The starting design was a helical minibinder of 65 residues, modelled against a DUF3558 domain-containing protein from Actinomycetes.

The target sequence, which may be one domain of that protein: MSTTRRISATAVAVLALTLTACATPRADAPAAAPPPPKLGDVRPAPPTSDIVAQGTVMDDAGEISLCTGPMTMIYPPQCSGIPLEGWDWAAADGEESAEGRTWGTYAVTGGFDGERITVTAPPIPLALYDPMAPEDPTGGAPGKTDEATLAEIQQTVTDRLGDEVQVAYVENGYVHVQVLWDDGTYQDAADAEFGDDVVIVTTLLQPVS

The starting binder: MDEKAYRKFMRKLEKAMEAESEEEFYKKYGKIYEEVAESGENLEYFYQKTQKAVSIFIYRLRENR

Structure prediction before any mutation:
């Protein structure tokens, strides 16, 4: 029986199977937009102008930083934070010193490069610092997301952002998260991933207004 | 942080702000911190919400030395 020239047709069929294996996403479909990044996939650019931050300035044996979280509750206190350059205790008021540490609480103004703050103005003791209250981005309106869903989202946000989270909590139908800085990158990613009016991103570093 | 828990710890902090020295204050503040942490409440929230009031108290305590 004919195992004949039909073998050549079979070889063409093998090539056709190869071509069929290479067929065919629809090559003429418009390219889909890439999916939006998930929260934490892309980091904000550093601020392009001076910022102000409220917190404890700690000088530990000449290493000077702005604390980014709760201090240890010993005396003298300890913390970690953002390195400060150009800090001058002679321009500060209200500091305390003990056991090789000097500290006080201030509004600190400077440039932030993503890693450290370079001081550009005399600090203001925090007790004397009275800025306008920030605008409430919710306008006081309660959020619409149930508490159990918000607790899960809070955990996700904390896991994704790690040490960048200064505080996170659920309040009035939102997840509130404070990060060091955001140029809209984190807020936009949160909105895209979790929906509008679910996660409210605020910052420790504020633009000088 | 639960609103009732916040009010409880805030009352304790207000009593601690009757201290006559920073060292006495920090001892009491440290105990409040331990109680917040042991209760499972959000310590970072409590710190952030109270930082300004504590700063005012300490600044004025230093002025009066």
């Amino acid at each position: 029986m004919s195992t004949t020239r039909r073998i050549s047709a079979t070889a063409v069929a093998v090539l056709a199977l190869t071509l069929t294996a290479c067929a065919t996403p629809r090559a003429d479909a418009p390219a889909a937009a890439p999916p939006p990044p998930k929260l934490g996939d892309v980091r904000p650019a550093p601020p392009t102008s001076d910022i102000v931050a409220q917190g404890t300035v700690m000088d530990d044996a000449g290493e000077i930083s702005l604390c980014t979280g709760p201090m240890t509750m010993i005396y003298p206190p300890q913390c970690s934070g953002i390195p400060l350059e150009g800090w001058d205790w002679a321009a500060a008021d209200g500091e305390e010193s003990a056991e090789g540490r000097t500290w006080g609480t201030y509004a600190v103004t400077g440039g932030f490069d993503g890693e450290r703050i370079t001081v550009t103005a005399p600090p203001i003791p925090l007790a004397l610092y009275d800025p306008m209250a920030p605008e409430d981005p919710t306008g006081g309106a309660p959020g619409k997301t149930d508490e159990a869903t918000l607790a899960e989202i809070q955990q996700t946000v904390t896991d994704r952002l790690g040490d960048e989270v200064q505080v996170a909590y659920v309040e009035n139908g939102y997840v509130h998260v404070q990060v060091l800085w955001d140029d809209g990158t984190y807020q936009d990613a949160a909105d895209a991933e979790f929906g509008d009016d679910v996660v409210i991103v605020t910052t420790l570093l504020q633009p000088v207004s | 942080m639960d609103e009732k828990a916040y009010r409880k710890f805030m009352r304790k902090l207000e009593k601690a702000m009757e201290a006559e020295s920073e060292e006495e204050f920090y001892k009491k503040y440290g105990k409040i911190y331990e109680e917040v942490a042991e209760s499972g409440e959000n310590l970072e929230y409590f710190y952030q919400k109270t930082q300004k009031a504590v700063s005012i108290f300490i600044y004025r305590l230093r002025e009066n030395r």

The binder's third helix supplied most of the interface, running from the target's Pro70 and Val167, past Leu126 and Ala127, to Gly94 and Glu96. Its second helix laid tyrosines against the target loop carrying Met73 and Tyr75. All structures and binding effects described here were computed, and none was measured. Each round tested a replacement in the template, the best binder so far, which at first was the starting design.

The first round tried Q48N, shortening a third-helix glutamine that hydrogen-bonded to the target's Gln178. The modelled interaction stayed about as strong, and the template was kept. Asn48 gave up the bond and rested against the target's Val167, so either the bond was worth little or the new packing made up for it.

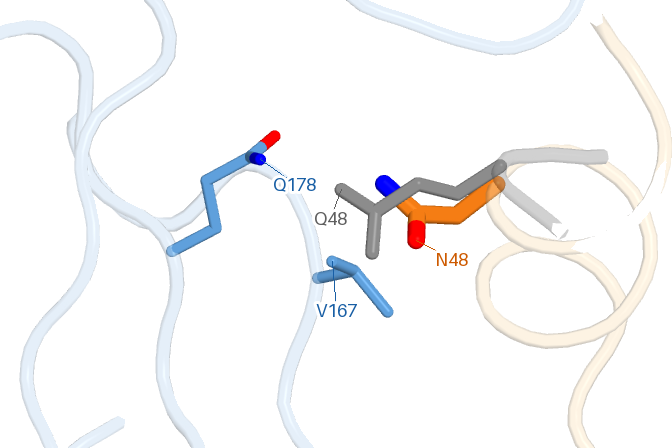
Q48N beside Val167 and Gln178, with the old side chain in gray, the new one in orange and target residues in blue. These views use one predicted model apiece and draw its polar contacts as dashes; some don't hold up in repeat predictions, and the text doesn't count them.

S55Y put an aromatic ring midway along the third helix, where serine had touched the target's Thr105 and Leu126. This weakened the modelled interaction. Tyr55 kept both neighbors and reached the target's Gly55, and a salt bridge appeared between binder Lys49 and target Glu171, but binder Tyr59 lost its hydrogen bond to target Asp93. The bulky ring may have shifted a closely seated helix, costing more than the added contacts returned.

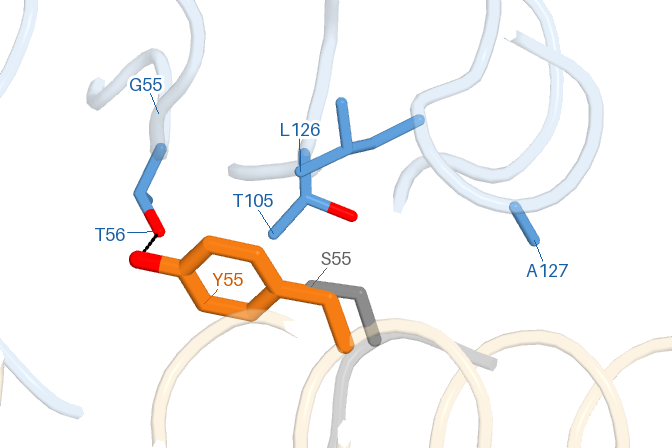
S55Y with the target's Gly55, Thr105 and Leu126.

One helical turn along, Y59R replaced the tyrosine that bonded to the target's Asp93 and lay against its Gly94, Pro125, Ala127 and Leu128. The predicted interaction got weaker. Arg59 formed a salt bridge with Asp93 and still met Ala127 and Leu128, but left Gly94 and Pro125. A charge pair apparently could not repay the loss of the ring's broad packing.

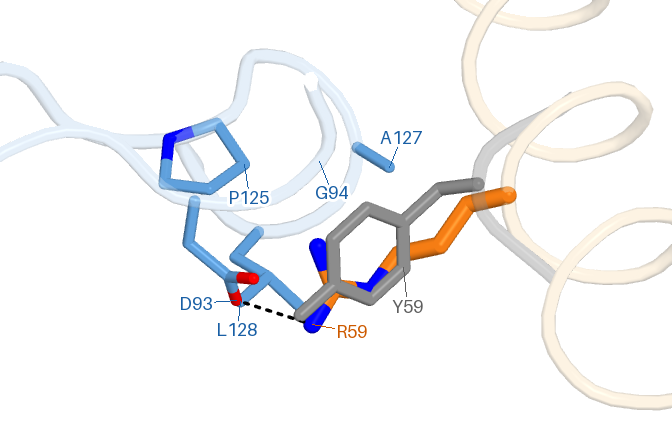
Y59R among the target's Asp93, Pro125, Ala127 and Leu128.

In the second helix, Y26V exchanged a tyrosine resting on the target's Tyr75 for a small, branched residue. The modelled interaction became far weaker. The prediction gave no reliable placement, so no new contacts could be read. Valine probably lacked the reach and flat surface with which tyrosine met this loop.

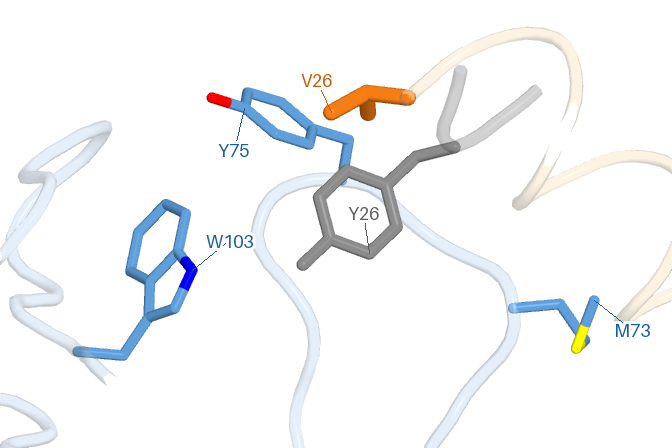
Y26V near the target's Met73, Tyr75 and Trp103.

R62K kept a positive charge near the end of the third helix, where arginine bonded to the backbone of the target's Gly94 and touched its Glu95 and Glu96. Predicted strength hardly moved. Lys62 bonded to the backbones of Gly94 and Glu95 and formed a salt bridge with Glu96, while binder Arg65 lost its own bridge to that glutamate. Either cation seemed to suit this acidic patch, and the template retained arginine.

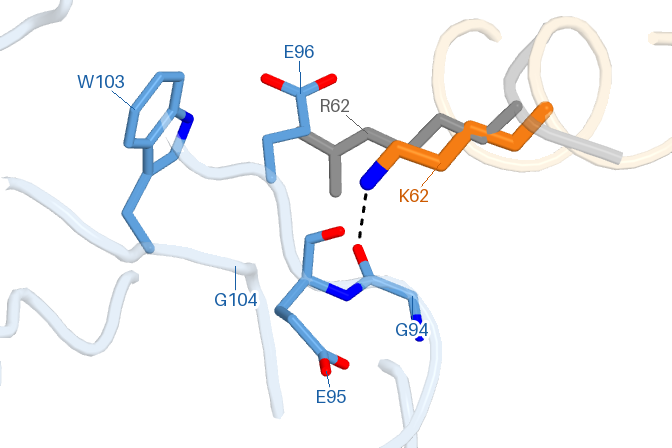
R62K with the target's Gly94, Glu95 and Glu96.

The next round made N42D in the loop before the third helix, where asparagine hydrogen-bonded to the backbone of the target's Ala168. A much weaker modelled interaction resulted. Asp42 only grazed Ala168, binder Glu44 came away from target Pro70, and the hydrogen bonds of binder Gln48 and Tyr59 disappeared. Aspartate has nearly the shape of asparagine, but its charged side chain cannot donate a hydrogen bond, which may have unsettled the whole adjoining helix.

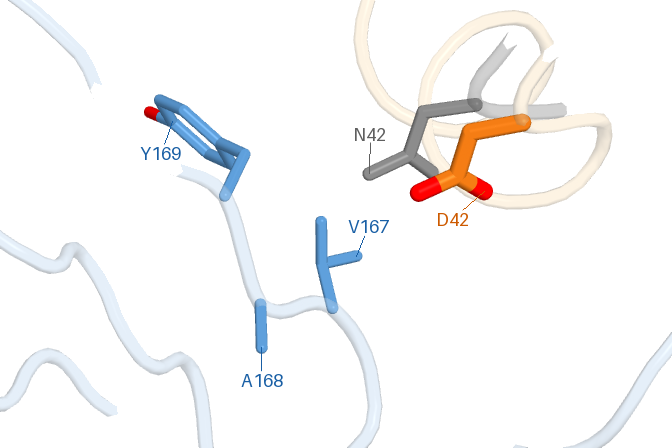
N42D beside the target's Val167, Ala168 and Tyr169.

Y59I offered an aliphatic side chain in place of the tyrosine spanning the target's Asp93, Gly94, Pro125, Ala127 and Leu128. In the model, the interaction weakened sharply. Ile59 touched only Ala127, and binder Gln48 lost its bond to target Gln178. Arginine had cost less, suggesting that reach and a polar tip mattered here more than hydrophobicity alone.

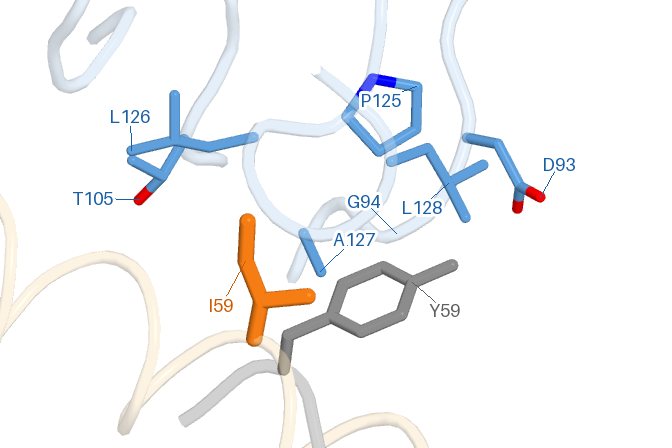
Y59I with the target's Asp93, Gly94, Ala127 and Leu128.

K52M removed the charge from a third-helix lysine that lay along the target's Leu126 and bonded to the backbone of its Tyr129. The computed interaction came out weaker. Met52 preserved the packing without the bond, and binder Tyr59 also lost its bond to target Asp93. Methionine can mimic the hydrocarbon stem of lysine, so the missing amino group was the likely cause.

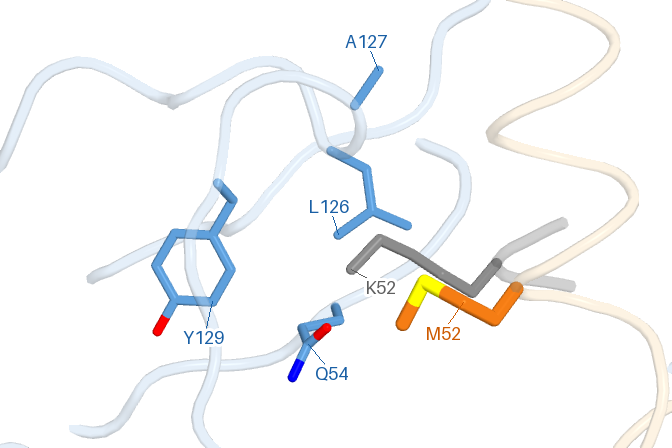
K52M near the target's Leu126, Ala127 and Tyr129.

Early in the third helix, Y47F took the hydroxyl off a tyrosine sitting against the target's Gly69 and Pro70. The modelled interaction was essentially unchanged. Phe47 met the target's Met73 instead, while binder Tyr33 and Glu44 drew away from Pro70. The two arrangements appeared to be of similar worth, and the replacement was not kept.

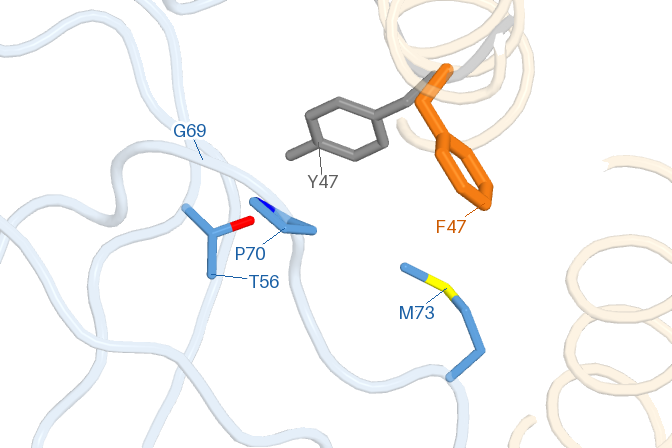
Y47F beside the target's Gly69, Pro70 and Met73.

Y33F made the same chemical change in the second helix, at a tyrosine touching the target's Pro70 and Met73. It left the predicted interaction about level, so the starting design remained the template. Phe33 held on to Met73 alone, implying that neither the hydroxyl nor this contact with Pro70 contributed much.

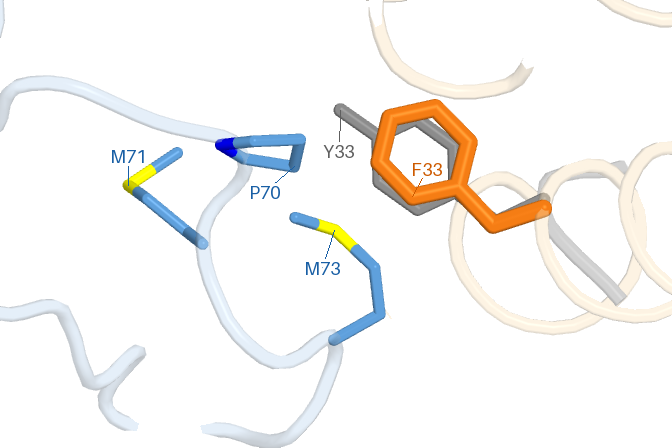
Y33F with the target's Pro70, Met71 and Met73.

With Y47Q, a flexible amide replaced the ring that lay on the target's Gly69 and Pro70. The modelled interaction got stronger, and this design became the template. Gln47 packed against Pro70, which binder Tyr33 no longer touched, and binder Glu22 gained contact with target Glu96. These contacts did not clearly explain the gain. Since phenylalanine had made little difference, a slimmer polar side chain may simply have fitted the loop better than either ring.

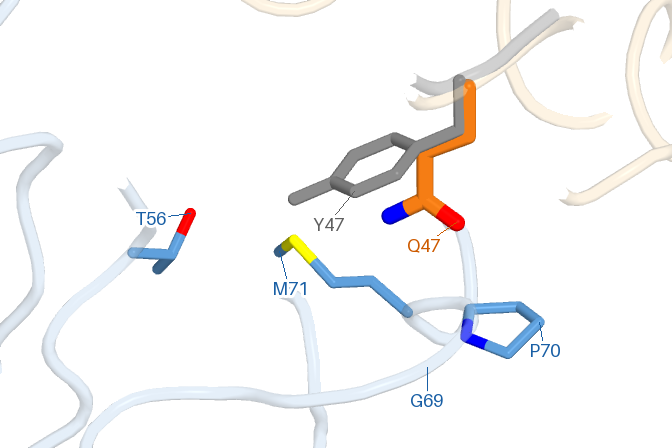
Y47Q near the target's Gly69, Pro70 and Met71.

In the template now carrying Gln47, S55A trimmed a serine that touched the target's Leu126. There was no real change in predicted strength, and serine stayed. Ala55 contacted the target's Thr105 and Leu126. Taken with the tyrosine result, this suggested that small size counted here and the hydroxyl was dispensable.

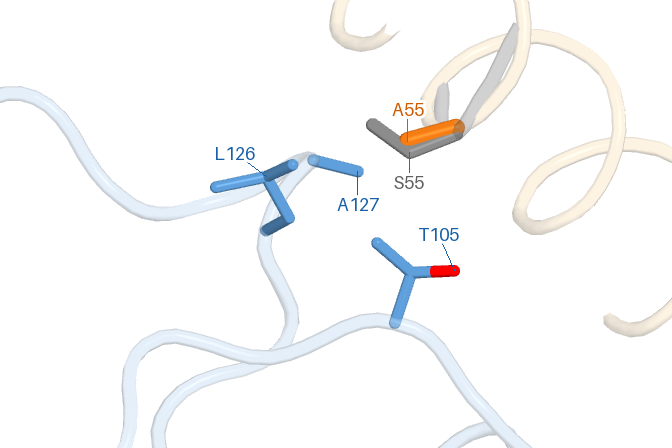
S55A with the target's Thr105, Leu126 and Ala127.

K52L replaced the lysine that, in this template, touched the target's Leu126 and Ala127 and bonded to its Tyr129 backbone. The modelled interaction was far weaker. Leu52 reached only Leu126, and binder Gln51 lost its contact with that residue. Both nonpolar replacements had forfeited the backbone bond, and the shorter, branched leucine was probably also a poorer copy of the lysine stem.

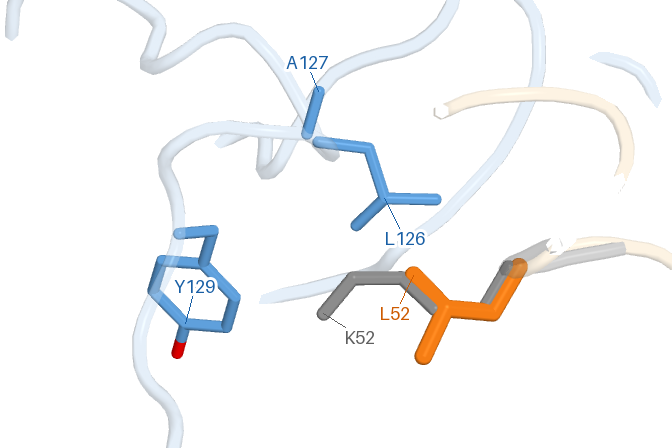
K52L beside the target's Leu126, Ala127 and Tyr129.

I56V took one carbon from a third-helix isoleucine in contact with the target's Ala127. The computed interaction held steady, leaving the template as it was. Val56 still met Ala127, so the extra carbon seemed to add little.

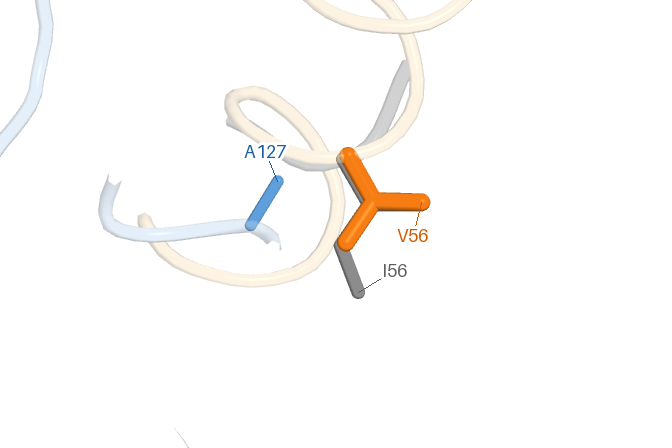
I56V next to the target's Ala127.

G30P introduced proline into the second helix, at a glycine that only brushed the target's Met73. The modelled interaction was neither clearly stronger nor weaker, and glycine was retained. Pro30 packed against Met73, but binder Glu22, Glu23 and Tyr26 lost contacts with target Glu96, Tyr75 and Met73, respectively. Proline often distorts helices, and a small rearrangement may have cancelled the local gain.

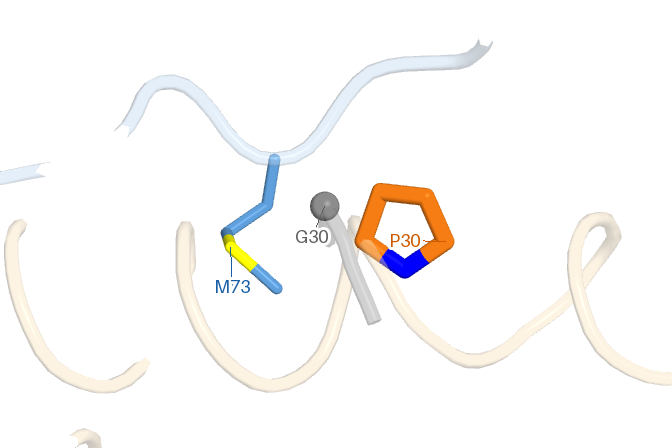
G30P with the target's Met73.

Y26I placed isoleucine where the template's tyrosine lay against the target's Met73, Tyr75 and Pro77. The predicted interaction weakened greatly. Yet Ile26 touched the target's Met73, Ile74 and Tyr75, and binder Glu22 and Ser55 gained hydrogen bonds to target Trp103 and Thr105, so the contacts did not account for the size of the loss. With valine also faring badly, the position seemed to favor tyrosine's long aromatic side chain over a branched aliphatic one.

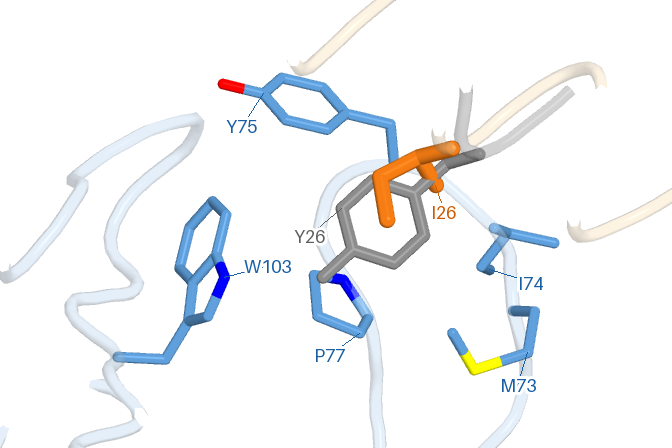
Y26I among the target's Met73, Ile74, Tyr75 and Pro77.

Near the start of the third helix, E44L exchanged a glutamate lying against the target's Pro70 and Val167 for leucine. The modelled interaction grew stronger, and the replacement joined the template. Leu44 kept both contacts and added the target's Gly69 and Gln166. Elsewhere, binder Tyr26 and Tyr29 met target Ile74, and Tyr26 left Met73 and bonded to target Glu96, while binder Glu22 and Glu23 lost packing contacts. Leucine probably suited the nonpolar proline and valine better, sparing the cost of drawing a charge partly out of water.

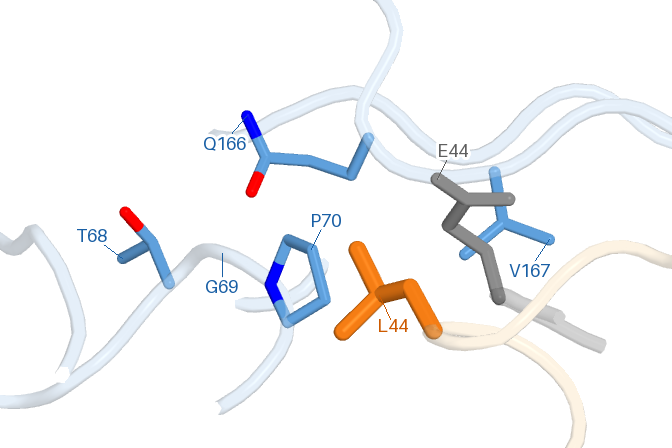
E44L with the target's Gly69, Pro70, Gln166 and Val167.

The best design overall carried Y47Q and E44L. Its modelled interaction was far stronger than that of the starting design, and its interface was predicted with confidence.

The final binder: MDEKAYRKFMRKLEKAMEAESEEEFYKKYGKIYEEVAESGENLLYFQQKTQKAVSIFIYRLRENR

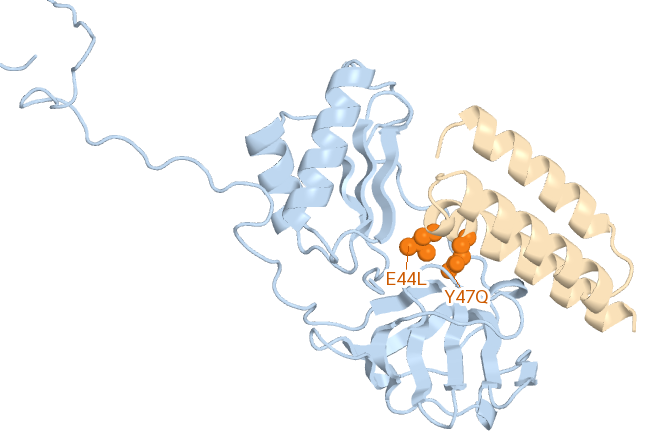
The whole final complex, with the target in pale blue, the binder in pale orange and the side chains from E44L and Y47Q as orange spheres.

Against this target, the predictions favored a nonpolar leucine at binder position 44, between the target's Pro70 and Val167, and glutamine over an aromatic ring at 47. In the final model, Gln47 hydrogen-bonded to the backbones of target Gly69 and Met71. They also favored tyrosine at binder position 26, against target Ile74 and Tyr75, and at 59, against target Ala127 and Leu128. The bond from Tyr59 to target Asp93 was absent from the final model, so packing may have been its main contribution. Binder position 52 did best with lysine, whose stem packed while its tip bonded to the target backbone. Position 42 preferred asparagine to aspartate, although its original bond was not among the final contacts.

There was more freedom elsewhere in the binder: serine or alanine at 55, isoleucine or valine at 56, tyrosine or phenylalanine at 33, and arginine or lysine at 62, facing the target's Glu96. The changes to avoid, by these predictions, were branched aliphatic residues at 26 or 59, arginine at 59, a nonpolar residue at 52, a negative charge at 42 and a bulky ring at 55.